A two-helix minibinder for a Pseudoxanthomonas transcriptional regulator

The surface covered by this binder was mostly helical, with a hydrophobic stretch at one end, a pair of positive charges in the middle and an exposed loop toward the other end. It belonged to a helix-turn-helix transcriptional regulator from an unclassified Pseudoxanthomonas.

Target sequence: MRSVIRAMTYIESNFREPVTLDDVARIACASKFHFARIFREQIGMSPMQYVRWRRVLEAKRMLRAGRNPLATIALNLGYFDHSHFSRSFRSFTGMGPHQYLLAAQRTRRERGG

Starting binder, 63 residues: MKKEKKEEIKKIIKELVKLQDKIEEKKLFAVLQGIASKKDFKLAVKVLQKIANAYSELYNELK

A model of the two together, with the target as the first chain:
């Protein structure tokens, strides 16, 4: 459990930047394959899936805030381009980021402000 | 009538997105706090996948 908590703390601070399994395993003080197995058993996804999932959650927050174009969100979260971002977003959520934007945002009148 | 059905489907999509977001936020919070059991994490992932799988059918109804 300590290695998984250490890894998640590292990921929480670094998910917007390039993150490798080697880096996460080093922070967790464990061998790469042993760590990945334990992480999956505890969290339900691999460490690198968790990084991508955490990026998608932040993308949702940025989309709901309505301040950034999709390309800017993709770059801020470490995606290569818009296509890479869209594929990752759809794989975790079941819809594209534009679809999410429309479904998650209220109209201006509904938001009150 | 067709327009009214489409608006109802859009409302269902919006409610599913709210539920998906809520479950994801609770899962992240529980993981970061070390509160949730391994079984609870696996259940949340399964539920999230079922919600994600539903959108394609709902969007097809809007076409």
């Amino acid at each position: 459990m300590r290695s998984v908590i250490r890894a998640m703390t590292y990921i929480e601070s670094n998910f917007r930047e390039p993150v490798t399994l080697d880096d996460v395993a080093r922070i967790a003080c464990a061998s790469k394959f042993h760590f990945a197995r334990i992480f999956r058993e505890q969290i339900g996804m691999s460490p690198m899936q968790y990084v991508r999932w955490r990026r998608v959650l932040e993308a949702k927050r940025m989309l709901r805030a309505g301040r950034n174009p999709l390309a800017t969100i993709a770059l801020n979260l470490g995606y290569f381009d818009h296509s890479h971002f869209s594929r990752s977003f759809r794989s975790f959520t079941g819809m594209g980021p534009h679809q999410y934007l429309l479904a998650a945002q209220r109209t201006r009148r509904e938001r009150g402000g | 009538m067709k327009k009214e059905k489409k608006e109802e489907i859009k409302k269902i999509i919006k409610e599913l997105v709210k539920l998906q977001d809520k479950i994801e936020e609770k899962k992240l919070f529980a993981v970061l706090q070390g509160i949730a059991s391994k079984k609870d994490f696996k259940l949340a992932v399964k539920v999230l996948q079922k919600i994600a799988n539903a959108y394609s059918e709902l969007y097809n109804e809007l076409k």

The binder's first helix ran across the site. Its V17 rested on the target's M95, Y100 and A104, its D21 and E24 met the target's K60 and R64, and its L28 and V31 lay near the target's L57 and I43. The second helix reached the target's loop around G94.

All structures and binding effects here were computed, and however plausible, they remain predictions. A script chose the mutations, applying them to the best binder so far, called the working design. Mutations always refer to the binder.

Design 1. Y55H was predicted to benefit binding relative to the starting design. The tyrosine, on the second helix, had rested on the target's T93, G94 and M95. Histidine kept the G94 and M95 contacts and hydrogen-bonded to the T93 backbone. A smaller side chain may have suited this loop, though contacts also shifted elsewhere, with the binder's K38 reaching the target's V4, I5 and I43. This became the working design.

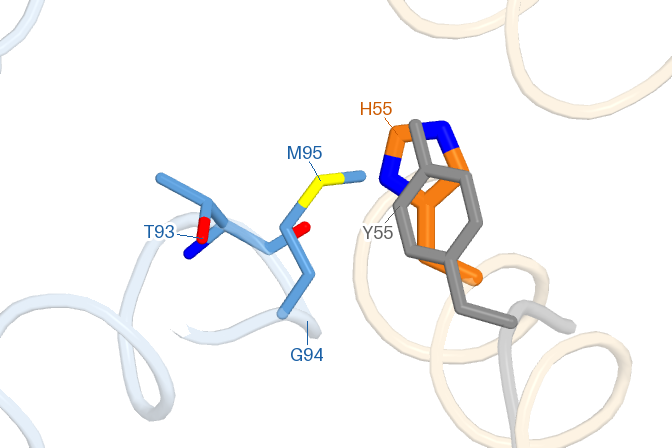
Y55H beside target T93, G94 and M95, with the old side chain gray, the new one orange and target residues blue. These views use one predicted model apiece and draw its polar contacts as dashes; the description keeps to bonds found in a majority of the models.

Design 2. The E25T and K38Q variant seemed, in the model, to bind far less strongly than the working design. E25 had formed a salt bridge with the target's R64, and K38 had lain against its V4, I5, Q42 and I43. Both mutations removed a charge and shortened a side chain, but no reliable pose emerged to show which mattered.

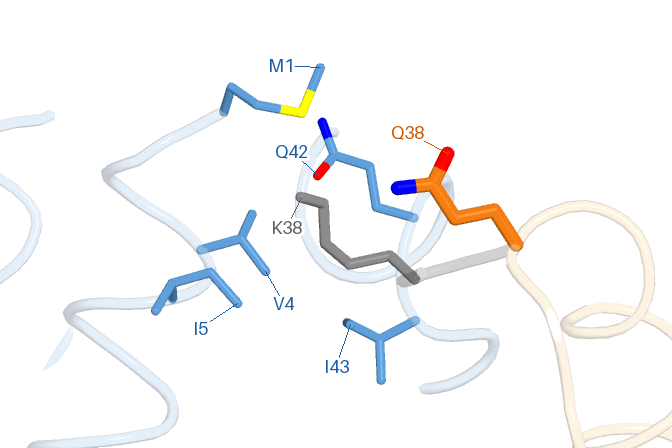
K38Q laid onto the earlier pose, near target V4, I5, Q42 and I43.

Design 3. With K42Q and Y59S, the predicted strength of binding shrank. K42 had stretched along target residues E41 to G44, hydrogen-bonding to the E41 backbone, while Y59 had covered the target's M95 and Q99. The shorter replacements only grazed these patches. Lost contact at both ends of the second helix was a plausible cause, with neither mutation singled out.

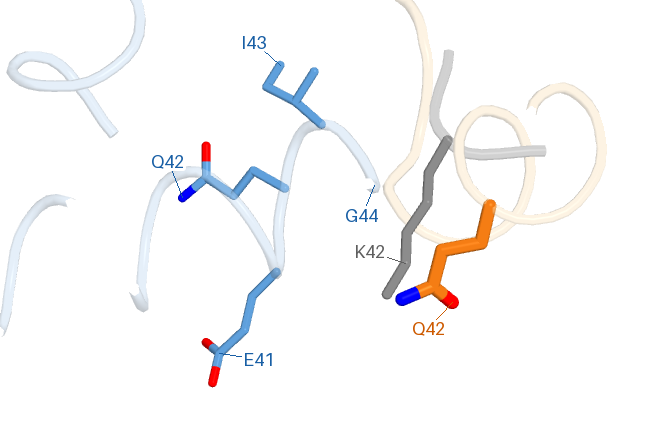
K42Q beside target E41, Q42, I43 and G44.

Design 4. V31I was likely neutral for predicted binding. Valine, late in the first helix, had touched the target's M8, and isoleucine reached Y50 as well. This hydrophobic patch apparently had room for another carbon without rewarding it, so valine stayed.

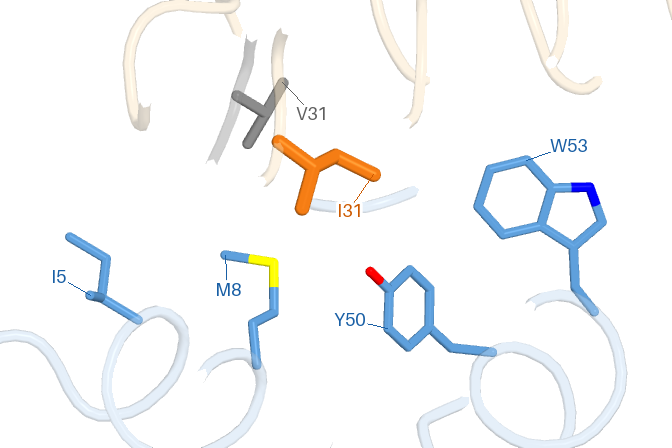
V31I among target I5, M8, Y50 and W53.

Design 5. The variant carrying V17S and Y59E was modelled as binding much less strongly than the working design. Serine hardly reached the target's M95 and Y100, where valine had nestled. Glutamate hydrogen-bonded to the target's Q99 but gave up the tyrosine's contact with M95. Together they stripped nonpolar cover from that methionine, which one hydrogen bond probably could not offset.

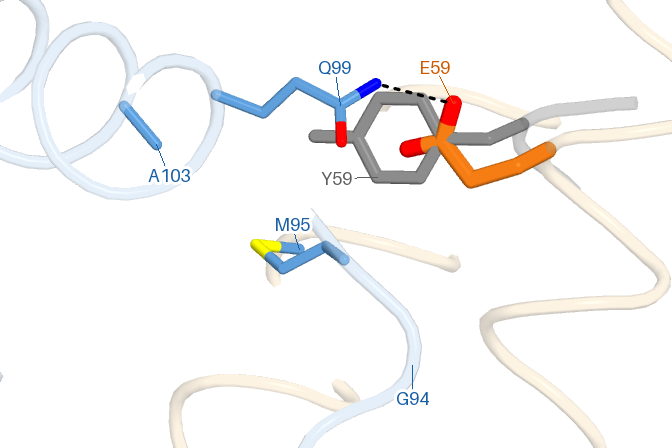
Y59E near target G94, M95, Q99 and A103.

Design 6. For L32R, the expected strength of binding persisted. Leucine had touched the target's M8 and E12. Arginine left M8 and made a salt bridge with E12, but it also came close to the target's positively charged R54. Attraction and repulsion may have cancelled, and the mutation was not kept.

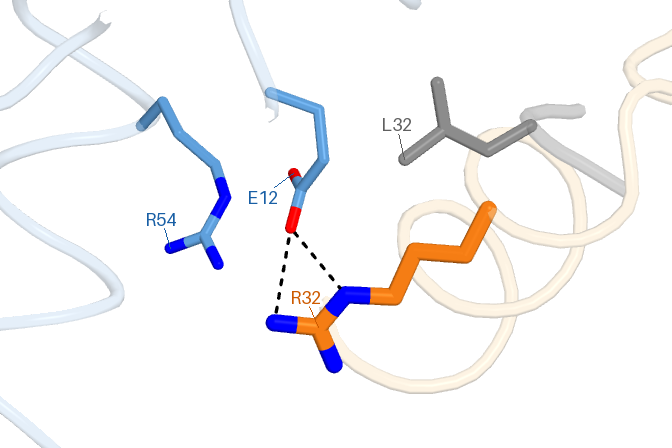
L32R with target E12 and R54, the old binder laid onto the new pose.

Design 7. K10V with Q20A was predicted to be highly detrimental to binding, and the variant had no dependable pose. K10 had made no lasting target contact, whereas Q20 had hydrogen-bonded to the target's K60 and the backbone of T93. Alanine's side chain could do neither, making it the likelier culprit, although valine might also have unsettled the first helix.

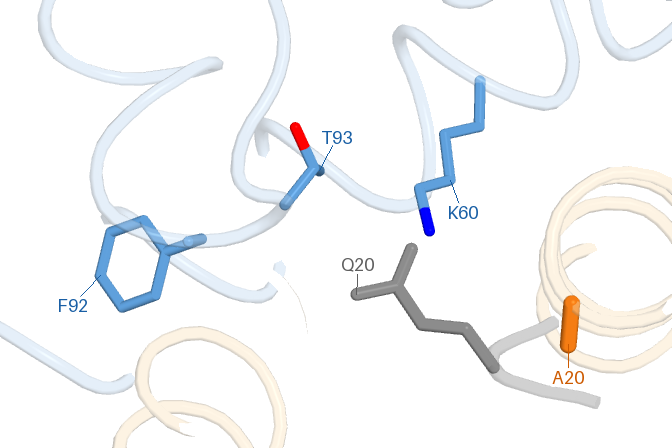
Q20A laid onto the earlier pose, near target K60, F92 and T93.

Design 8. The A52P variant appeared to bind far less strongly than the working design, according to the prediction. Alanine had sat against the target's T93 from within the second helix. Proline lacks the backbone hydrogen a helix needs, so it may have bent this segment. The model could not place the variant with confidence.

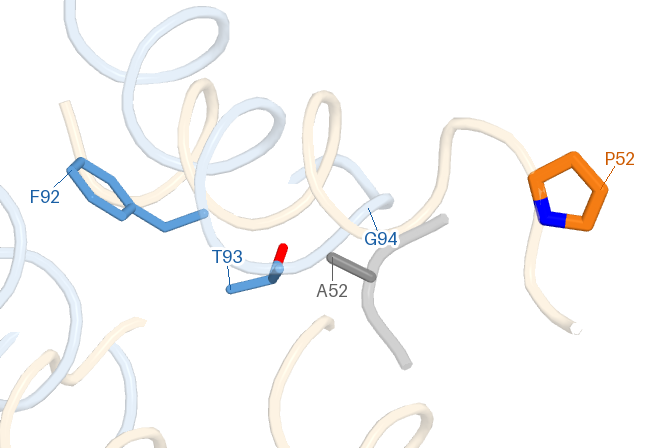
A52P laid onto the earlier pose, beside target F92, T93 and G94.

Design 9. With E24M and K38Y, computed binding strength fell sharply, and no trustworthy pose remained. E24 had lain on the target's W53 and L57 while forming a salt bridge with K60. Methionine could supply a nonpolar surface but no charge. Tyrosine put a rigid ring where the flexible K38 had met the target's V4, I5, Q42 and I43. Either change could have been responsible.

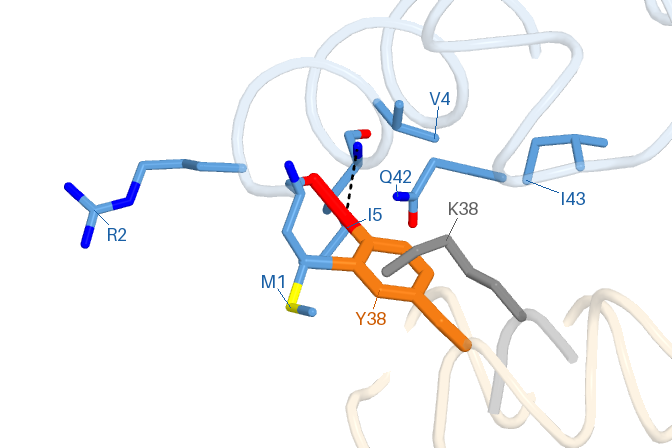
K38Y near target V4, I5, Q42 and I43.

Design 10. K3D with K42G was likely very harmful to predicted binding, leaving the pose uncertain. K3 had no regular partner on the target. Glycine removed the whole side chain that had followed target residues E41 to G44, and may have loosened the second helix too. That seemed the more direct explanation, but the charge reversal at position 3 could not be excluded.

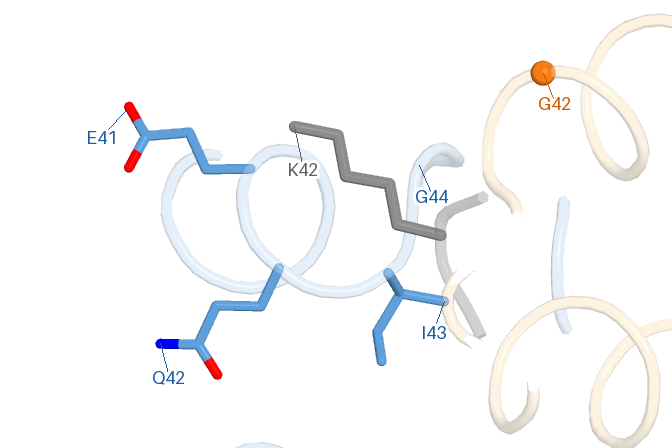
K42G laid onto the earlier pose, beside target E41, Q42, I43 and G44.

Design 11. The S56K variant was modelled as binding about as strongly as the working design. Serine had hydrogen-bonded to the backbone of the target's G94, and lysine rested against the same residue. A long, flexible chain apparently fitted beside the loop without adding much. Serine was retained.

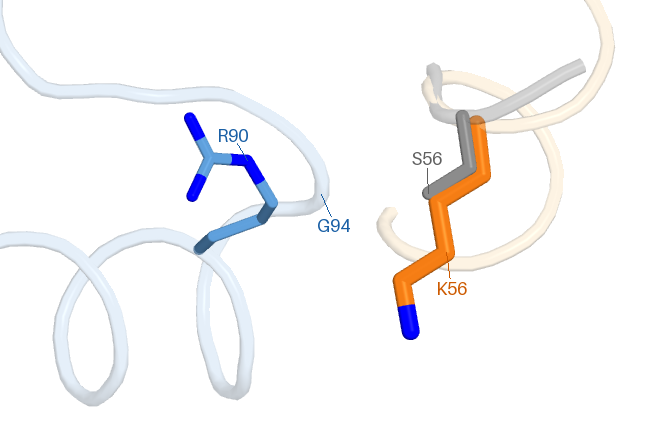
S56K near target R90 and G94.

Design 12. For Q20Y with Y59Q, predicted binding weakened greatly, with no credible pose. A bulky ring replaced the amide that had linked the target's K60 and T93, while a smaller, polar group replaced the ring on its M95 and Q99. Both positions had figured in earlier losses, though never alone, so the blame remained shared.

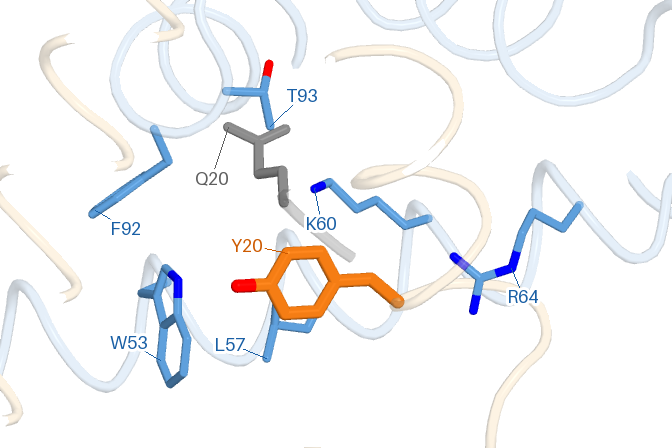
Q20Y laid onto the earlier pose, near target W53, L57, K60 and T93.

Design 13. L28N was expected to be detrimental to binding. Leucine, on the first helix, had leaned on the target's W53 and R54. Asparagine kept both contacts and added a hydrogen bond to the target's Y50. The loss despite that bond suggested a preference for a hydrocarbon side chain, since an amide pays to shed water beside an aromatic ring.

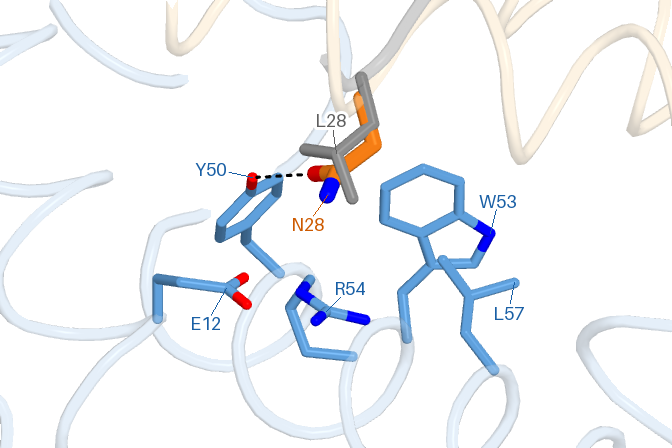
L28N among target Y50, W53, R54 and L57.

Design 14. The E7Q and V17H variant seemed, by computation, to bind much less strongly than the working design. Position 7 had no steady target contact in either form. At position 17, histidine left the target's M95 and Y100 and touched A103 instead. As in design 5, the evidence pointed toward a compact hydrophobic residue here, without isolating it.

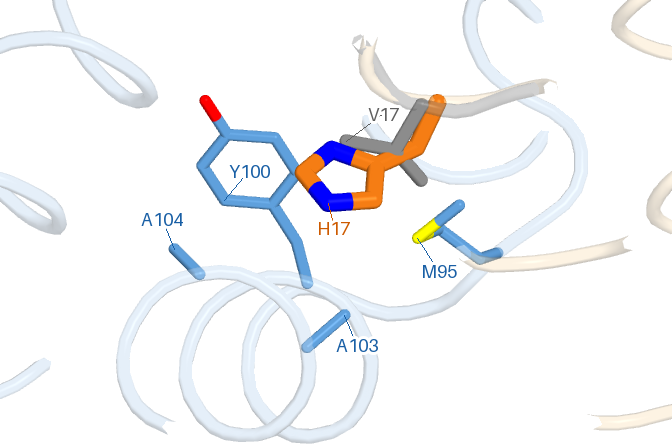
V17H near target M95, Y100, A103 and A104.

Design 15. With K38M, the predicted strength of binding dropped steeply, and the pose became unreliable. Methionine resembles lysine in length and flexibility, so it might have lain against the target's V4, I5, Q42 and I43 equally well. Like the glutamine and tyrosine tried here, it lacked the positive charge. That may have mattered, but the contacts showed no salt bridge to explain why.

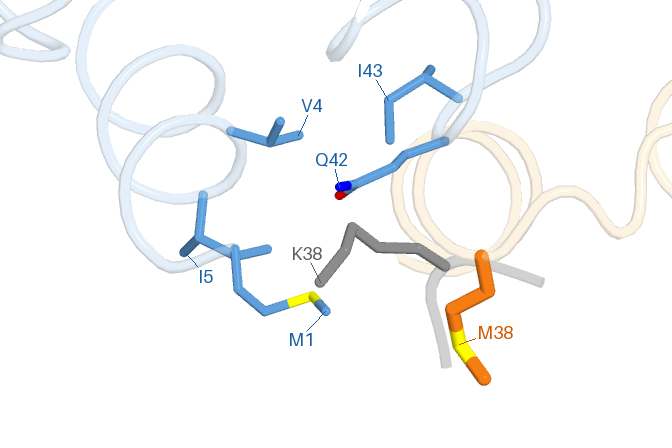
K38M laid onto the earlier pose, near target V4, I5, Q42 and I43.

Design 16. I13M with F41Y was predicted to be severely detrimental to binding and yielded no convincing pose. I13 had only brushed the target's M95 and A103, while F41 had sat against its I43, Y50 and W53. An added hydroxyl might have crowded that patch, though the methionine's effect could not be separated out.

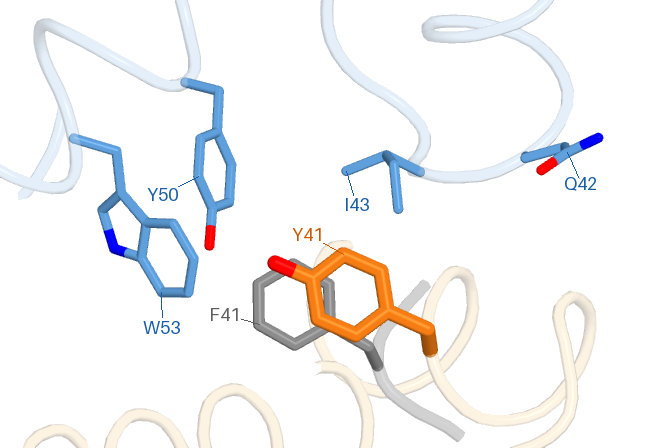
F41Y beside target Q42, I43, Y50 and W53.

Design 17. The F41G and H55L variant appeared in the model to bind more strongly than the working design. Glycine gave up the ring's contacts with the target's Y50 and W53, only skimming I43 and G44. Leucine lost the hydrogen bond to the target's T93 and touched that loop lightly. Meanwhile, the binder's K27 gained a hydrogen bond to the target's I43 backbone and contact with W53, and its L28 reached L57, although its E25 lost the salt bridge to R64. Removing bulk may have let the first helix settle better, but neither mutation could be credited alone. Both were carried into the new working design.

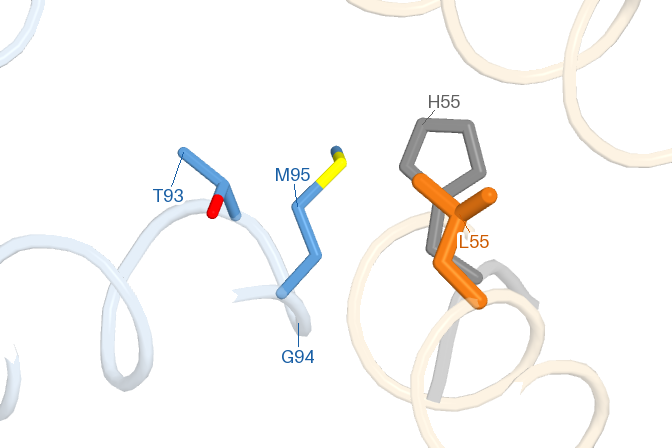
H55L beside target T93, G94 and M95.

Design 18. For S56Y, expected binding strength shrank dramatically, and no confident placement was found. Serine had sat against the target's G94, the two backbones joined by a hydrogen bond. Since flexible lysine had been tolerated here, albeit in the previous working design, the rigid ring may have obstructed this close approach. Serine stayed.

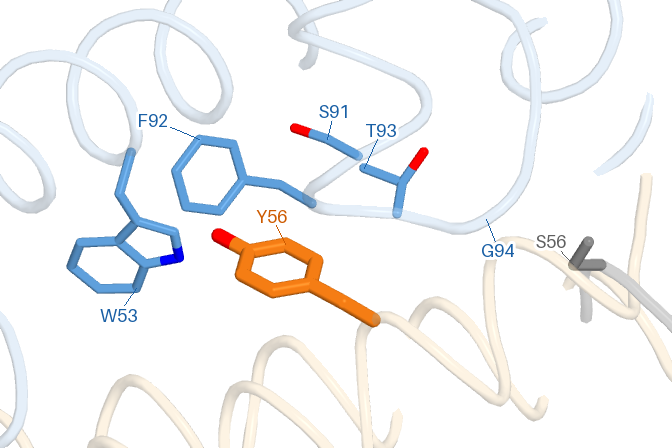
S56Y laid onto the earlier pose, near target F92, T93 and G94.

The best binder overall was design 17, which differed from the start by F41G and Y55L. It was predicted to bind far better than the starting design, with a confidently modelled interface.

Final binder: MKKEKKEEIKKIIKELVKLQDKIEEKKLFAVLQGIASKKDGKLAVKVLQKIANALSELYNELK

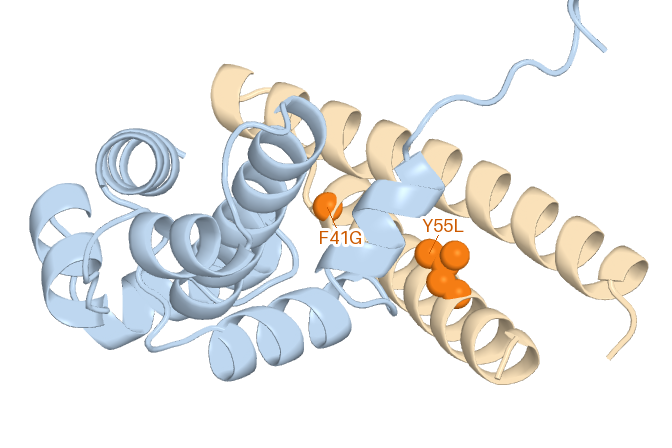
The final complex, with the target pale blue, the binder pale orange and side chains that differ from the start as orange spheres.

For this target, the predictions favored a first helix that matched nonpolar patches with nonpolar side chains: V17 on the target's M95 and Y100, L28 on W53, R54 and L57, and valine or isoleucine at position 31 by M8 and Y50. Between these, the binder's acidic D21 and E24 met the target's K60, with D21 also reaching R64 and Y100, while its Q20 linked K60 to the T93 backbone. Support for positions 17, 20 and 24 came from paired mutations, and D21 was never varied.

On the second helix, the predictions favored lysine at 38 and, less certainly, lysine at 42 and tyrosine at 59. Small residues at 52 and 56 suited the close approach to the target's T93 and G94, and glycine at 41 with leucine at 55 was the preferred combination. The things to avoid were proline at 52, a bulky ring at 56, loss of the lysine at 38, and trading hydrophobic contact for a hydrogen bond at 28.